# Redesigning a helical minibinder against a bacterial nuclease-family protein

The target is a Bifunctional nuclease family protein from a bacterium.

Target sequence: MLYNFGMLFLLNLVEVEVHGLLDIGDGYIIVLSDKSQMKFLTMTIGKNEGDAIIIAKENIETPRPLTHELTTNIIKNLDGNVEYIEIYDLKEGVYYAKIHLTKKFLFFKDKRIIDSRPSDAIALALRFKSKIYVSEKLLENVEIPKPKKKKKFYDI

Starting binder, a minibinder of 80 residues: QESPNSAVRIAYVLLNQIAKVVDDPKDRIDVLKTLRDAIKKEIKKLPDTEQSKDLKEALEDVIEEIDDEIEEAEKELAKQ

Predicted structure:
Amino acid sequence: MLYNFGMLFLLNLVEVEVHGLLDIGDGYIIVLSDKSQMKFLTMTIGKNEGDAIIIAKENIETPRPLTHELTTNIIKNLDGNVEYIEIYDLKEGVYYAKIHLTKKFLFFKDKRIIDSRPSDAIALALRFKSKIYVSEKLLENVEIPKPKKKKKFYDI
Amino acid sequence: QESPNSAVRIAYVLLNQIAKVVDDPKDRIDVLKTLRDAIKKEIKKLPDTEQSKDLKEALEDVIEEIDDEIEEAEKELAKQ
Repeated sequence: MLYNFGMLFLLNLVEVEVHGLLDIGDGYIIVLSDKSQMKFLTMTIGKNEGDAIIIAKENIETPRPLTHELTTNIIKNLDGNVEYIEIYDLKEGVYYAKIHLTKKFLFFKDKRIIDSRPSDAIALALRFKSKIYVSEKLLENVEIPKPKKKKKFYDI
Repeated sequence: QESPNSAVRIAYVLLNQIAKVVDDPKDRIDVLKTLRDAIKKEIKKLPDTEQSKDLKEALEDVIEEIDDEIEEAEKELAKQ
């Protein structure tokens, strides 16, 4: 085991955006991409969780505040803000996320870190227009496959 | 071209993930057809220029892979 790993034990966080969600019937595949759209993280999330993300992403208005709108309103009414969120680990098939909250308290900015599912963290980040980070170890470079050898006439 | 290659990469990411996580072949066919239709719509938006030619071909290659996956799912469905 290599021990001078200060660089390896540091979380290298990469800013991502929600590129899209694909409805797969009983849930969604969510695609997060870095700014260059070269590195990706995909996760399967439940139907209600994906709907909450879509509502925020598409600015869909609902007649009554749903759970994430209510949560957002509560945080704001307590003078809180979601500074950023991070998706930082995968253990035994489960992704882990943190919500980085801030609150002004007199002359100071108080900081709190809340454990969260990635779907809830993303849903809140979109409502607060906060940055979303993913640990670099969870991102995959995606190479375009070489074309199959097809006889398109074509000598190309 | 970062932007054109990004569309192709995302299409392959989705294709691969559908194959891994959508277990029921009937559902998998439905989702694959949805992805194919979305890609066809993106192809129609492309201008008819030399600059778009490589992107159009790459997206058509993804459609071919999607059609292959649909065929495999149809074979699974026919066995059950």

Every structure and every outcome described here was computed; nothing was made in a laboratory, and no binding was measured.

## N5D

The first substitution, N5D, came out level with the starting design in the prediction, so the start remained the running best. Position 5 sits near the beginning of the binder's first helix. Asn5 lay against the target's Ile144, and so did Asp5, although the modelled pose shifted. The swap adds a negative charge but hardly changes the side chain's size, which may be why little was gained or lost.

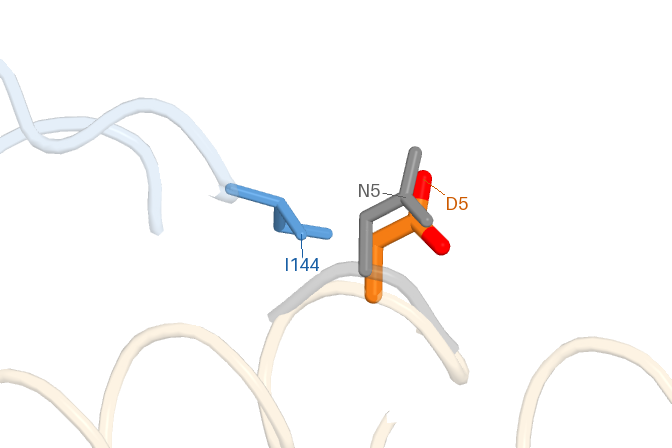
Close-up of N5D, with the old side chain in gray, the new one in orange and the target's Ile144 in blue. Only one of the repeated predictions is pictured each time, with dashes for its possible hydrogen bonds; the text counts only contacts that most of the models share.

## D27R

D27R, at the binder's second helix, came out ahead in the prediction and became the running best. Asp27 had no lasting contact with the target. Arg27 formed a salt bridge with the target's Asp26. The likely reason is charge: a negative side chain near a target aspartate gave way to a positive one that can pair with it.

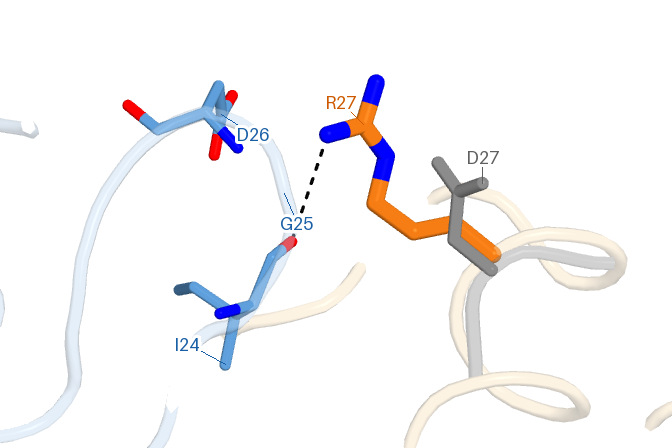
Close-up of D27R near the target's Ile24, Gly25 and Asp26.

## E2F + S6D + I18P + E60S

This four-part design was expected to reduce affinity by a large margin, and it was dropped. In the running best, Glu2 only grazed the target's Gln37, Ser6 hydrogen-bonded to Gln37, Ile18 rested on Leu22, and Glu60 made no steady contact. With the substitutions in place, the model no longer gave a reliable placement, so the new contacts can't be read. Pro18 is a plausible suspect, since proline tends to disrupt the middle of a helix, but four changes came together and none can be blamed alone.

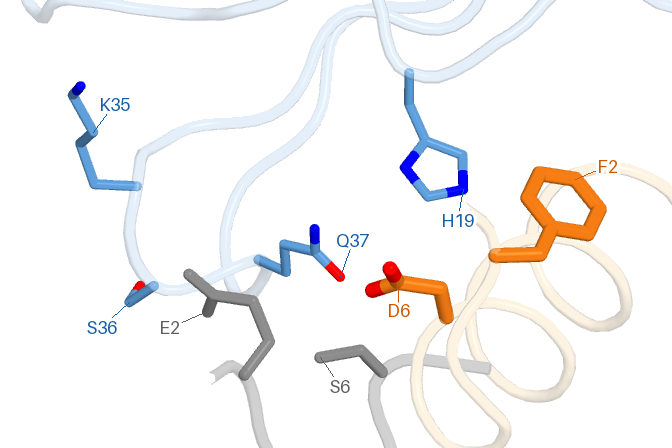
Close-up of E2F and S6D, with the variant laid onto the earlier design's pose, near the target's His19, Lys35, Ser36 and Gln37.

## V8I

V8I left the predicted affinity about where it was, and the running best stood. Position 8 is on the first helix, facing the target's Ile144. Val8 touched that residue and Ile8 did too. Both side chains are greasy and differ by a single carbon, so a near tie is unsurprising.

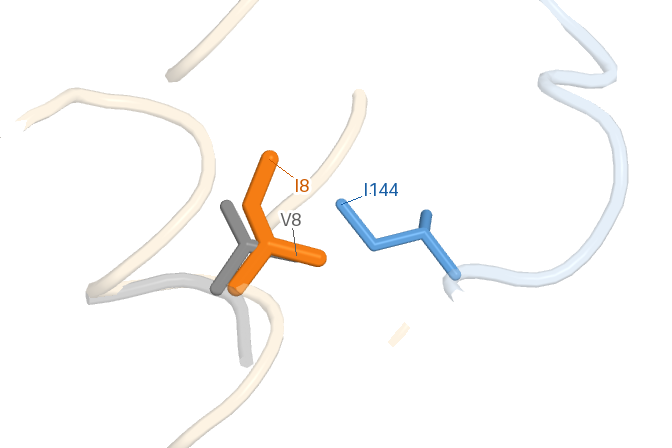
Close-up of V8I beside the target's Ile144.

## N5D, on the Arg27 background

N5D came around again, this time on the design carrying Arg27, and again the prediction showed no real difference. The running best was unchanged. Here Asp5 lost the steady contact that Asn5 had made with the target's Ile144, yet the outcome barely moved. That suggests this contact contributed little by itself.

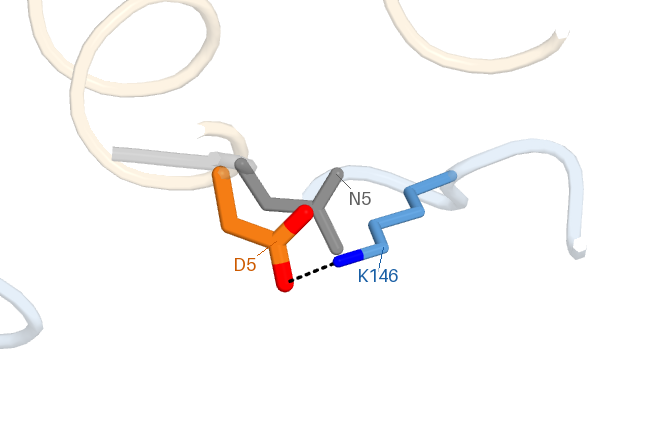
Close-up of N5D, with the old binder laid onto the new pose, near the target's Lys146.

## R9Q + Y12Q + E65Q

With these three substitutions the modelled interface deteriorated, and the design was not kept. Arg9, on the first helix, had lain against the target's Met38, Phe40, Val142 and Ile144, while its side chain hydrogen-bonded to the backbone of Val142. Gln9 kept that hydrogen bond but touched only Phe40 and Ile144. Tyr12 had rested on Pro145; Gln12 met Val142 instead. At position 65, on the third helix, a slight contact merely moved from Lys148 to Pro145. Glutamine is smaller than either arginine or tyrosine, which probably cost coverage, though the three effects can't be separated.

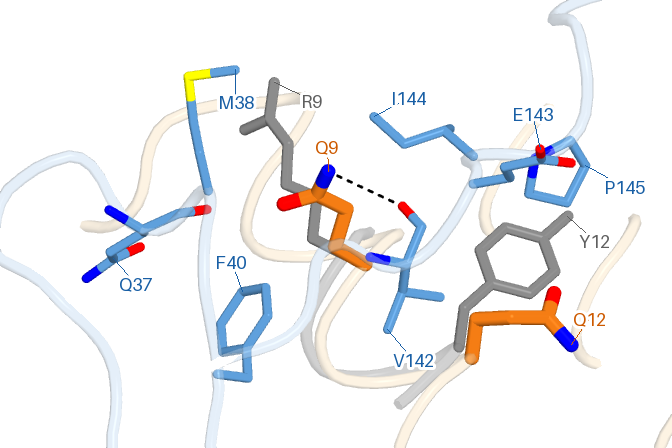
Close-up of R9Q and Y12Q near the target's Gln37, Met38, Phe40, Val142, Glu143, Ile144 and Pro145.

## E2P + N5D + L14F

This combination was expected to enhance affinity, and it became the running best. In the loop before the first helix, Pro2 settled against the target's Gln37, which Glu2 had only grazed. Asp5 kept the contact with Ile144. In the middle of the helix, Leu14 had covered the target's Leu22 and Val31; Phe14 reached Gly20 and Ile29 as well, and the neighboring Val13 gained Val31. The larger aromatic side chain probably helped on this greasy surface. N5D had been neutral alone, but E2P and L14F were not tested apart.

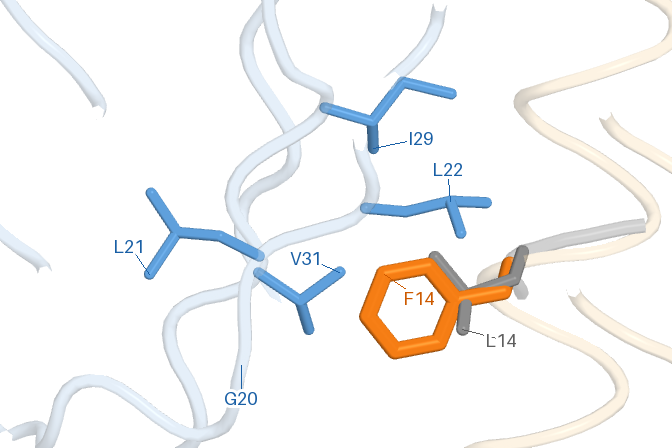
Close-up of L14F near the target's Gly20, Leu21, Leu22, Ile29 and Val31.

## P2G + I10S + Y12M

Here the prediction fell behind the running best, which was retained. Gly2 lost the contact Pro2 had made with Gln37. On the first helix, Ile10 had rested on the target's His19 and Phe40; Ser10 gained a hydrogen bond to His19 but no longer touched Phe40. Met12 still met Pro145, as Tyr12 had. A small polar serine likely covers Phe40 less well than isoleucine, although the shared outcome can't be pinned on it.

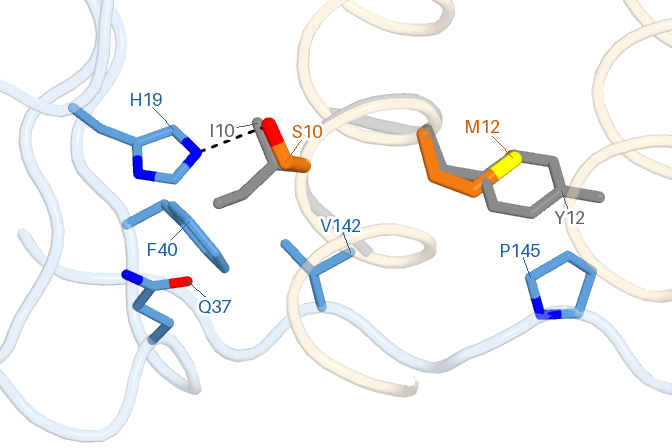
Close-up of I10S and Y12M near the target's His19, Gln37, Phe40, Val142 and Pro145.

## D5F + I10L + Q17L

This design came out far behind in the prediction and was set aside. Phe5 kept the contact with the target's Ile144. Leu10 held on to His19 but exchanged Phe40 for Val31. Farther along the helix, Gln17 had touched Ile29 and Thr42 and hydrogen-bonded to Thr42; Leu17 kept the touch and lost the hydrogen bond. Val21 even gained Thr44. These modest changes don't account for so large a drop.

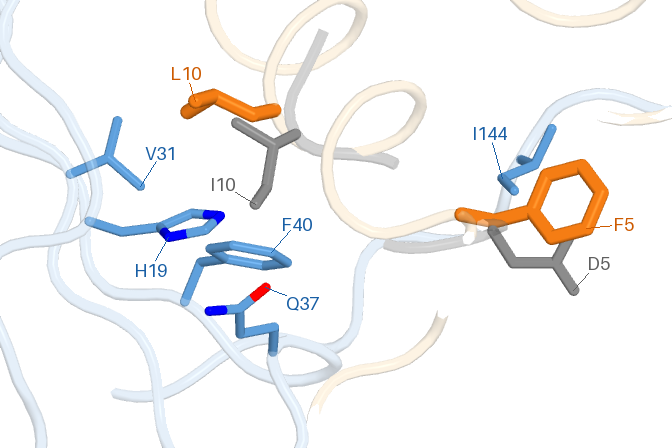
Close-up of I10L and D5F near the target's His19, Val31, Gln37, Phe40 and Ile144.

## I18F

I18F, alone, was expected to reduce affinity sharply, and the running best stayed in place. Ile18 sits on the first helix against the target's Leu22. With Phe18 the model lost a trustworthy placement, so no new contacts can be described. Both side chains are greasy, so size is the likelier problem: the bulkier ring may not fit here.

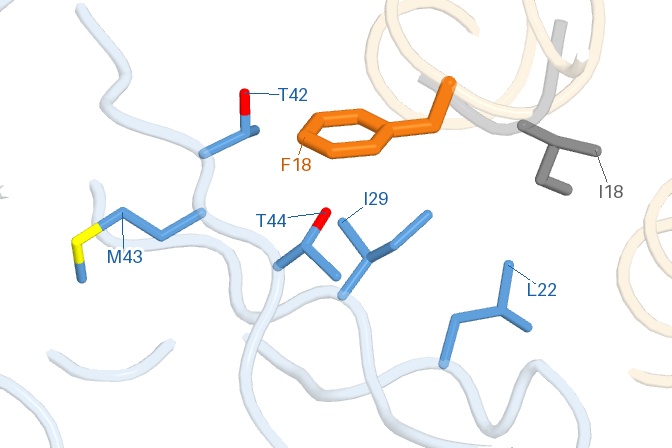
Close-up of I18F near the target's Leu22, Ile29, Thr42, Met43 and Thr44.

## P2L + I10W + V21S

The modelled interface deteriorated badly with this trio, and it was not carried forward. Leu2 gave up Gln37 for a faint touch on His19. Trp10 kept both of Ile10's partners, His19 and Phe40. Near the end of the first helix, Val21 had rested on the target's Ile29, whereas Ser21 only skimmed Thr44. Serine's small, polar side chain is a poor match for Ile29, which may have contributed, but the three changes were never separated.

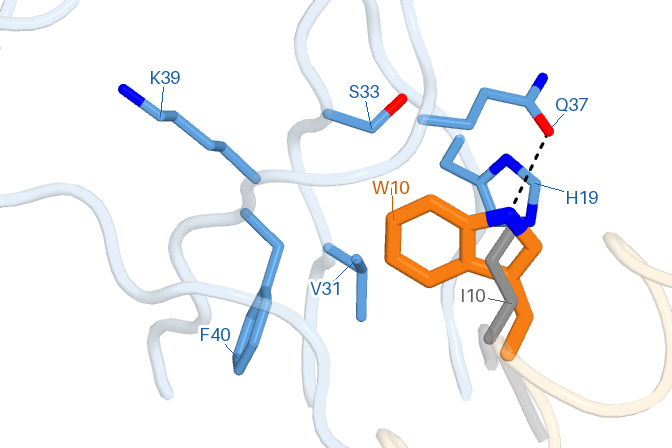
Close-up of I10W near the target's His19, Val31, Ser33, Gln37, Lys39 and Phe40.

## Q17M

Q17M ended level with the running best, which therefore stayed as it was. Met17 gave up Gln17's hydrogen bond to the target's Thr42 but still touched Ile29 and Thr42, and added Met43. Nearby, Val21 gained Thr44 and Arg27 gained Ile24. The added greasy contact may have offset the lost hydrogen bond.

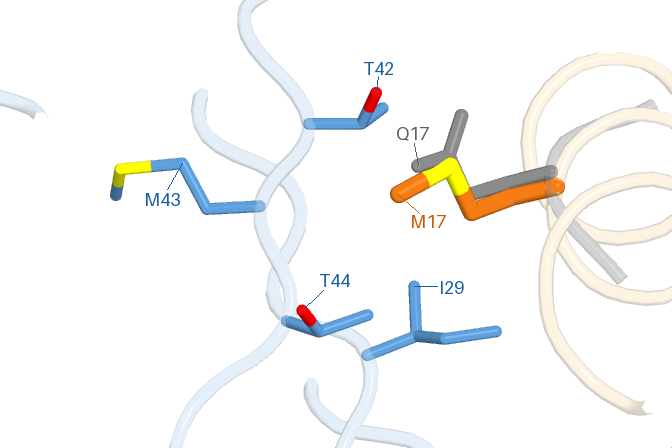
Close-up of Q17M near the target's Ile29, Thr42, Met43 and Thr44.

## V8A + I10K + V31L + E65R

This set came out far behind in the prediction, and the running best held. Val8 had met Ile144, Ile10 had covered His19 and Phe40, and Val31, on the second helix, had touched Leu22 and Ile24. Glu65 had only grazed Lys148. No dependable placement emerged for the new design. Lys10 brings a charge to a spot where a greasy side chain had faced Phe40, a possible cause among four.

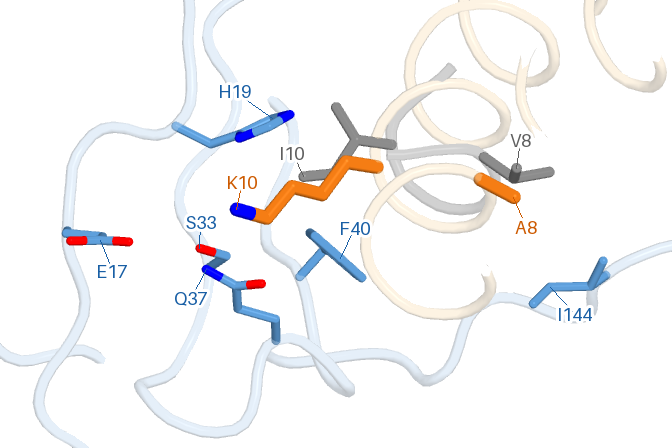
Close-up of I10K and V8A near the target's Glu17, His19, Ser33, Gln37, Phe40 and Ile144.

## I10S + Y12L + I18N + D61G

These four substitutions were expected to cut affinity heavily, and none was kept. They replaced Ile10 at His19 and Phe40, Tyr12 at Pro145, Ile18 at Leu22, and Asp61, a third-helix residue lightly touching Pro147 and Lys148. The model again offered no placement worth interpreting. Ser10 and Asn18 both put polar groups where isoleucine had met greasy target residues, which may explain part of the loss.

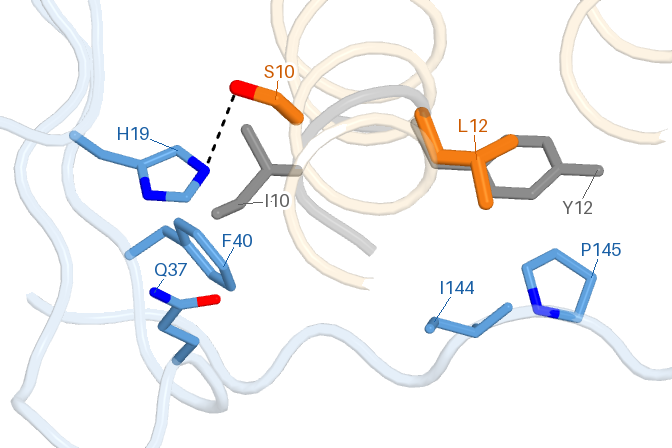
Close-up of I10S and Y12L near the target's His19, Gln37, Phe40, Ile144 and Pro145.

## V21P + R27G + E65D

The prediction dropped steeply for this design, leaving the running best untouched. Val21 had rested on Ile29, Arg27 had held its salt bridge with the target's Asp26, and Glu65 had just reached Lys148. Gly27 has no side chain to pair with Asp26. The complex could not be placed with confidence, perhaps because Pro21 disturbs the helix, but the bundle hides each change's share.

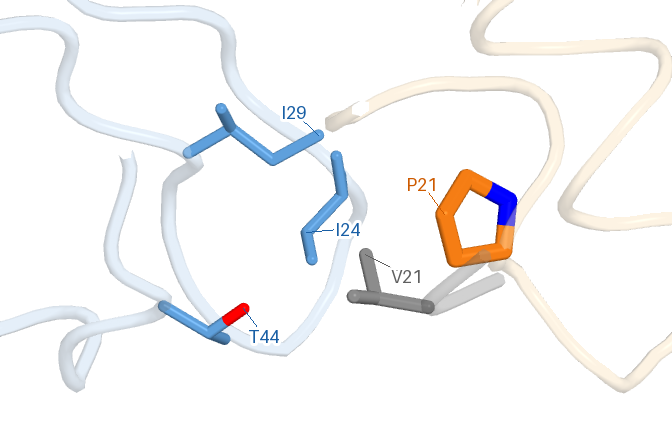
Close-up of V21P, with the variant laid onto the earlier design's pose, near the target's Ile24, Ile29 and Thr44.

## S6Y + Y12F + F14K

Much lower affinity was predicted for this trio, and the running best went on unchanged. Ser6 had hydrogen-bonded to Gln37, Tyr12 had rested on Pro145, and Phe14 had covered Gly20, Leu22, Ile29 and Val31. The new placement was too uncertain to read. Lys14 would set a positive charge among those greasy residues, a likely handicap, though not one isolated here.

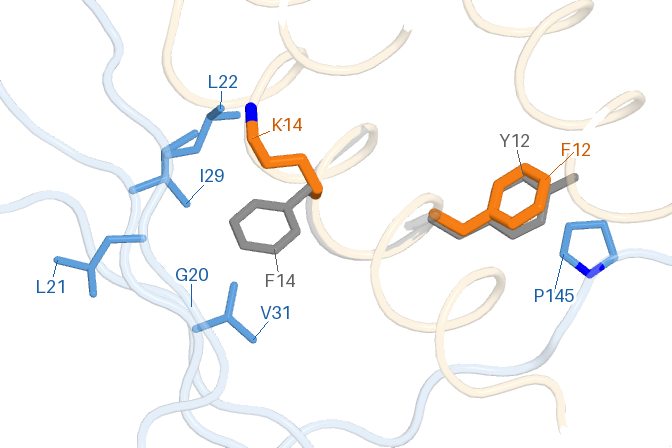
Close-up of F14K and Y12F, with the variant laid onto the earlier design's pose, near the target's Gly20, Leu21, Leu22, Ile29, Val31 and Pro145.

## S6G + V13A + Q17M + D61N

This design came out ahead in the prediction and replaced the running best. Gly6 lost Ser6's hydrogen bond to Gln37, but the backbone of Ser3 now made one to the same residue. Ala13 kept Val31 while letting go of Phe40 and Val142. Met17 again added Met43, Val21 gained Thr44, and Tyr12 reached Ile144. Asn61 kept only a slight touch on Pro147. Q17M had been neutral alone, so the gain probably came from the other changes or from the combination; the contacts don't settle which.

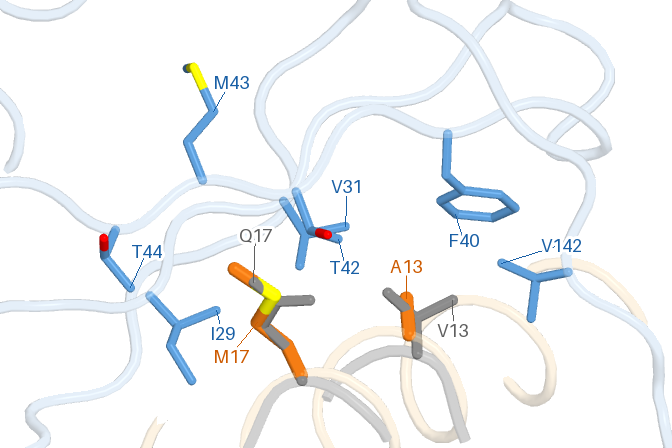
Close-up of Q17M and V13A near the target's Ile29, Val31, Phe40, Thr42, Met43, Thr44 and Val142.

## The final design

That last design was the overall best, predicted to bind far better than the start. It carries E2P + N5D + S6G + V13A + L14F + Q17M + D27R + D61N.

Final binder sequence: QPSPDGAVRIAYAFLNMIAKVVDDPKRRIDVLKTLRDAIKKEIKKLPDTEQSKDLKEALENVIEEIDDEIEEAEKELAKQ

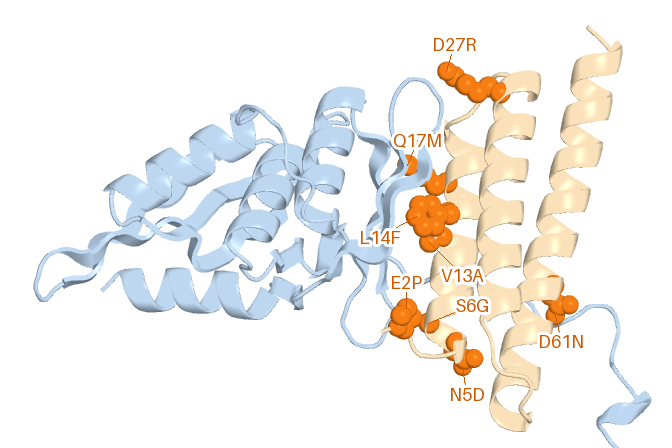
The whole final complex, with the target in pale blue, the binder in pale orange and the side chains that differ from the start as orange spheres.

## What this target wants from a binder

The predictions favor a first helix that lays a greasy stripe across the target's strands. Phe14 is its center, covering Gly20, Leu21, Leu22, Ile29 and Val31. Ile10 meets His19 and Phe40; every design that replaced it, with serine, leucine, tryptophan or lysine, fell behind, though always alongside other changes. Ile18 faces Leu22, and here the evidence is cleaner, because phenylalanine alone was predicted to do great harm.

At the helix's far end, Val21 suits Ile29 and Thr44. Position 17 is more tolerant: glutamine and methionine tied when compared directly. At the near end, small greasy residues suit position 8, and position 5 accepts asparagine or aspartate. Arg9 and Tyr12 serve the loop around Val142 to Pro145, and designs that replaced either one lost ground, again in combinations.

On the second helix, a positive charge at position 27 is the clearest single gain, paired with the target's Asp26. Val31 adds greasy contact with Leu22 and Ile24.

What the predictions advise against is charge or small polar groups in the greasy stripe, extra bulk at position 18, and, more tentatively, proline within the first helix. Proline in the loop at position 2, by contrast, was part of a design that gained.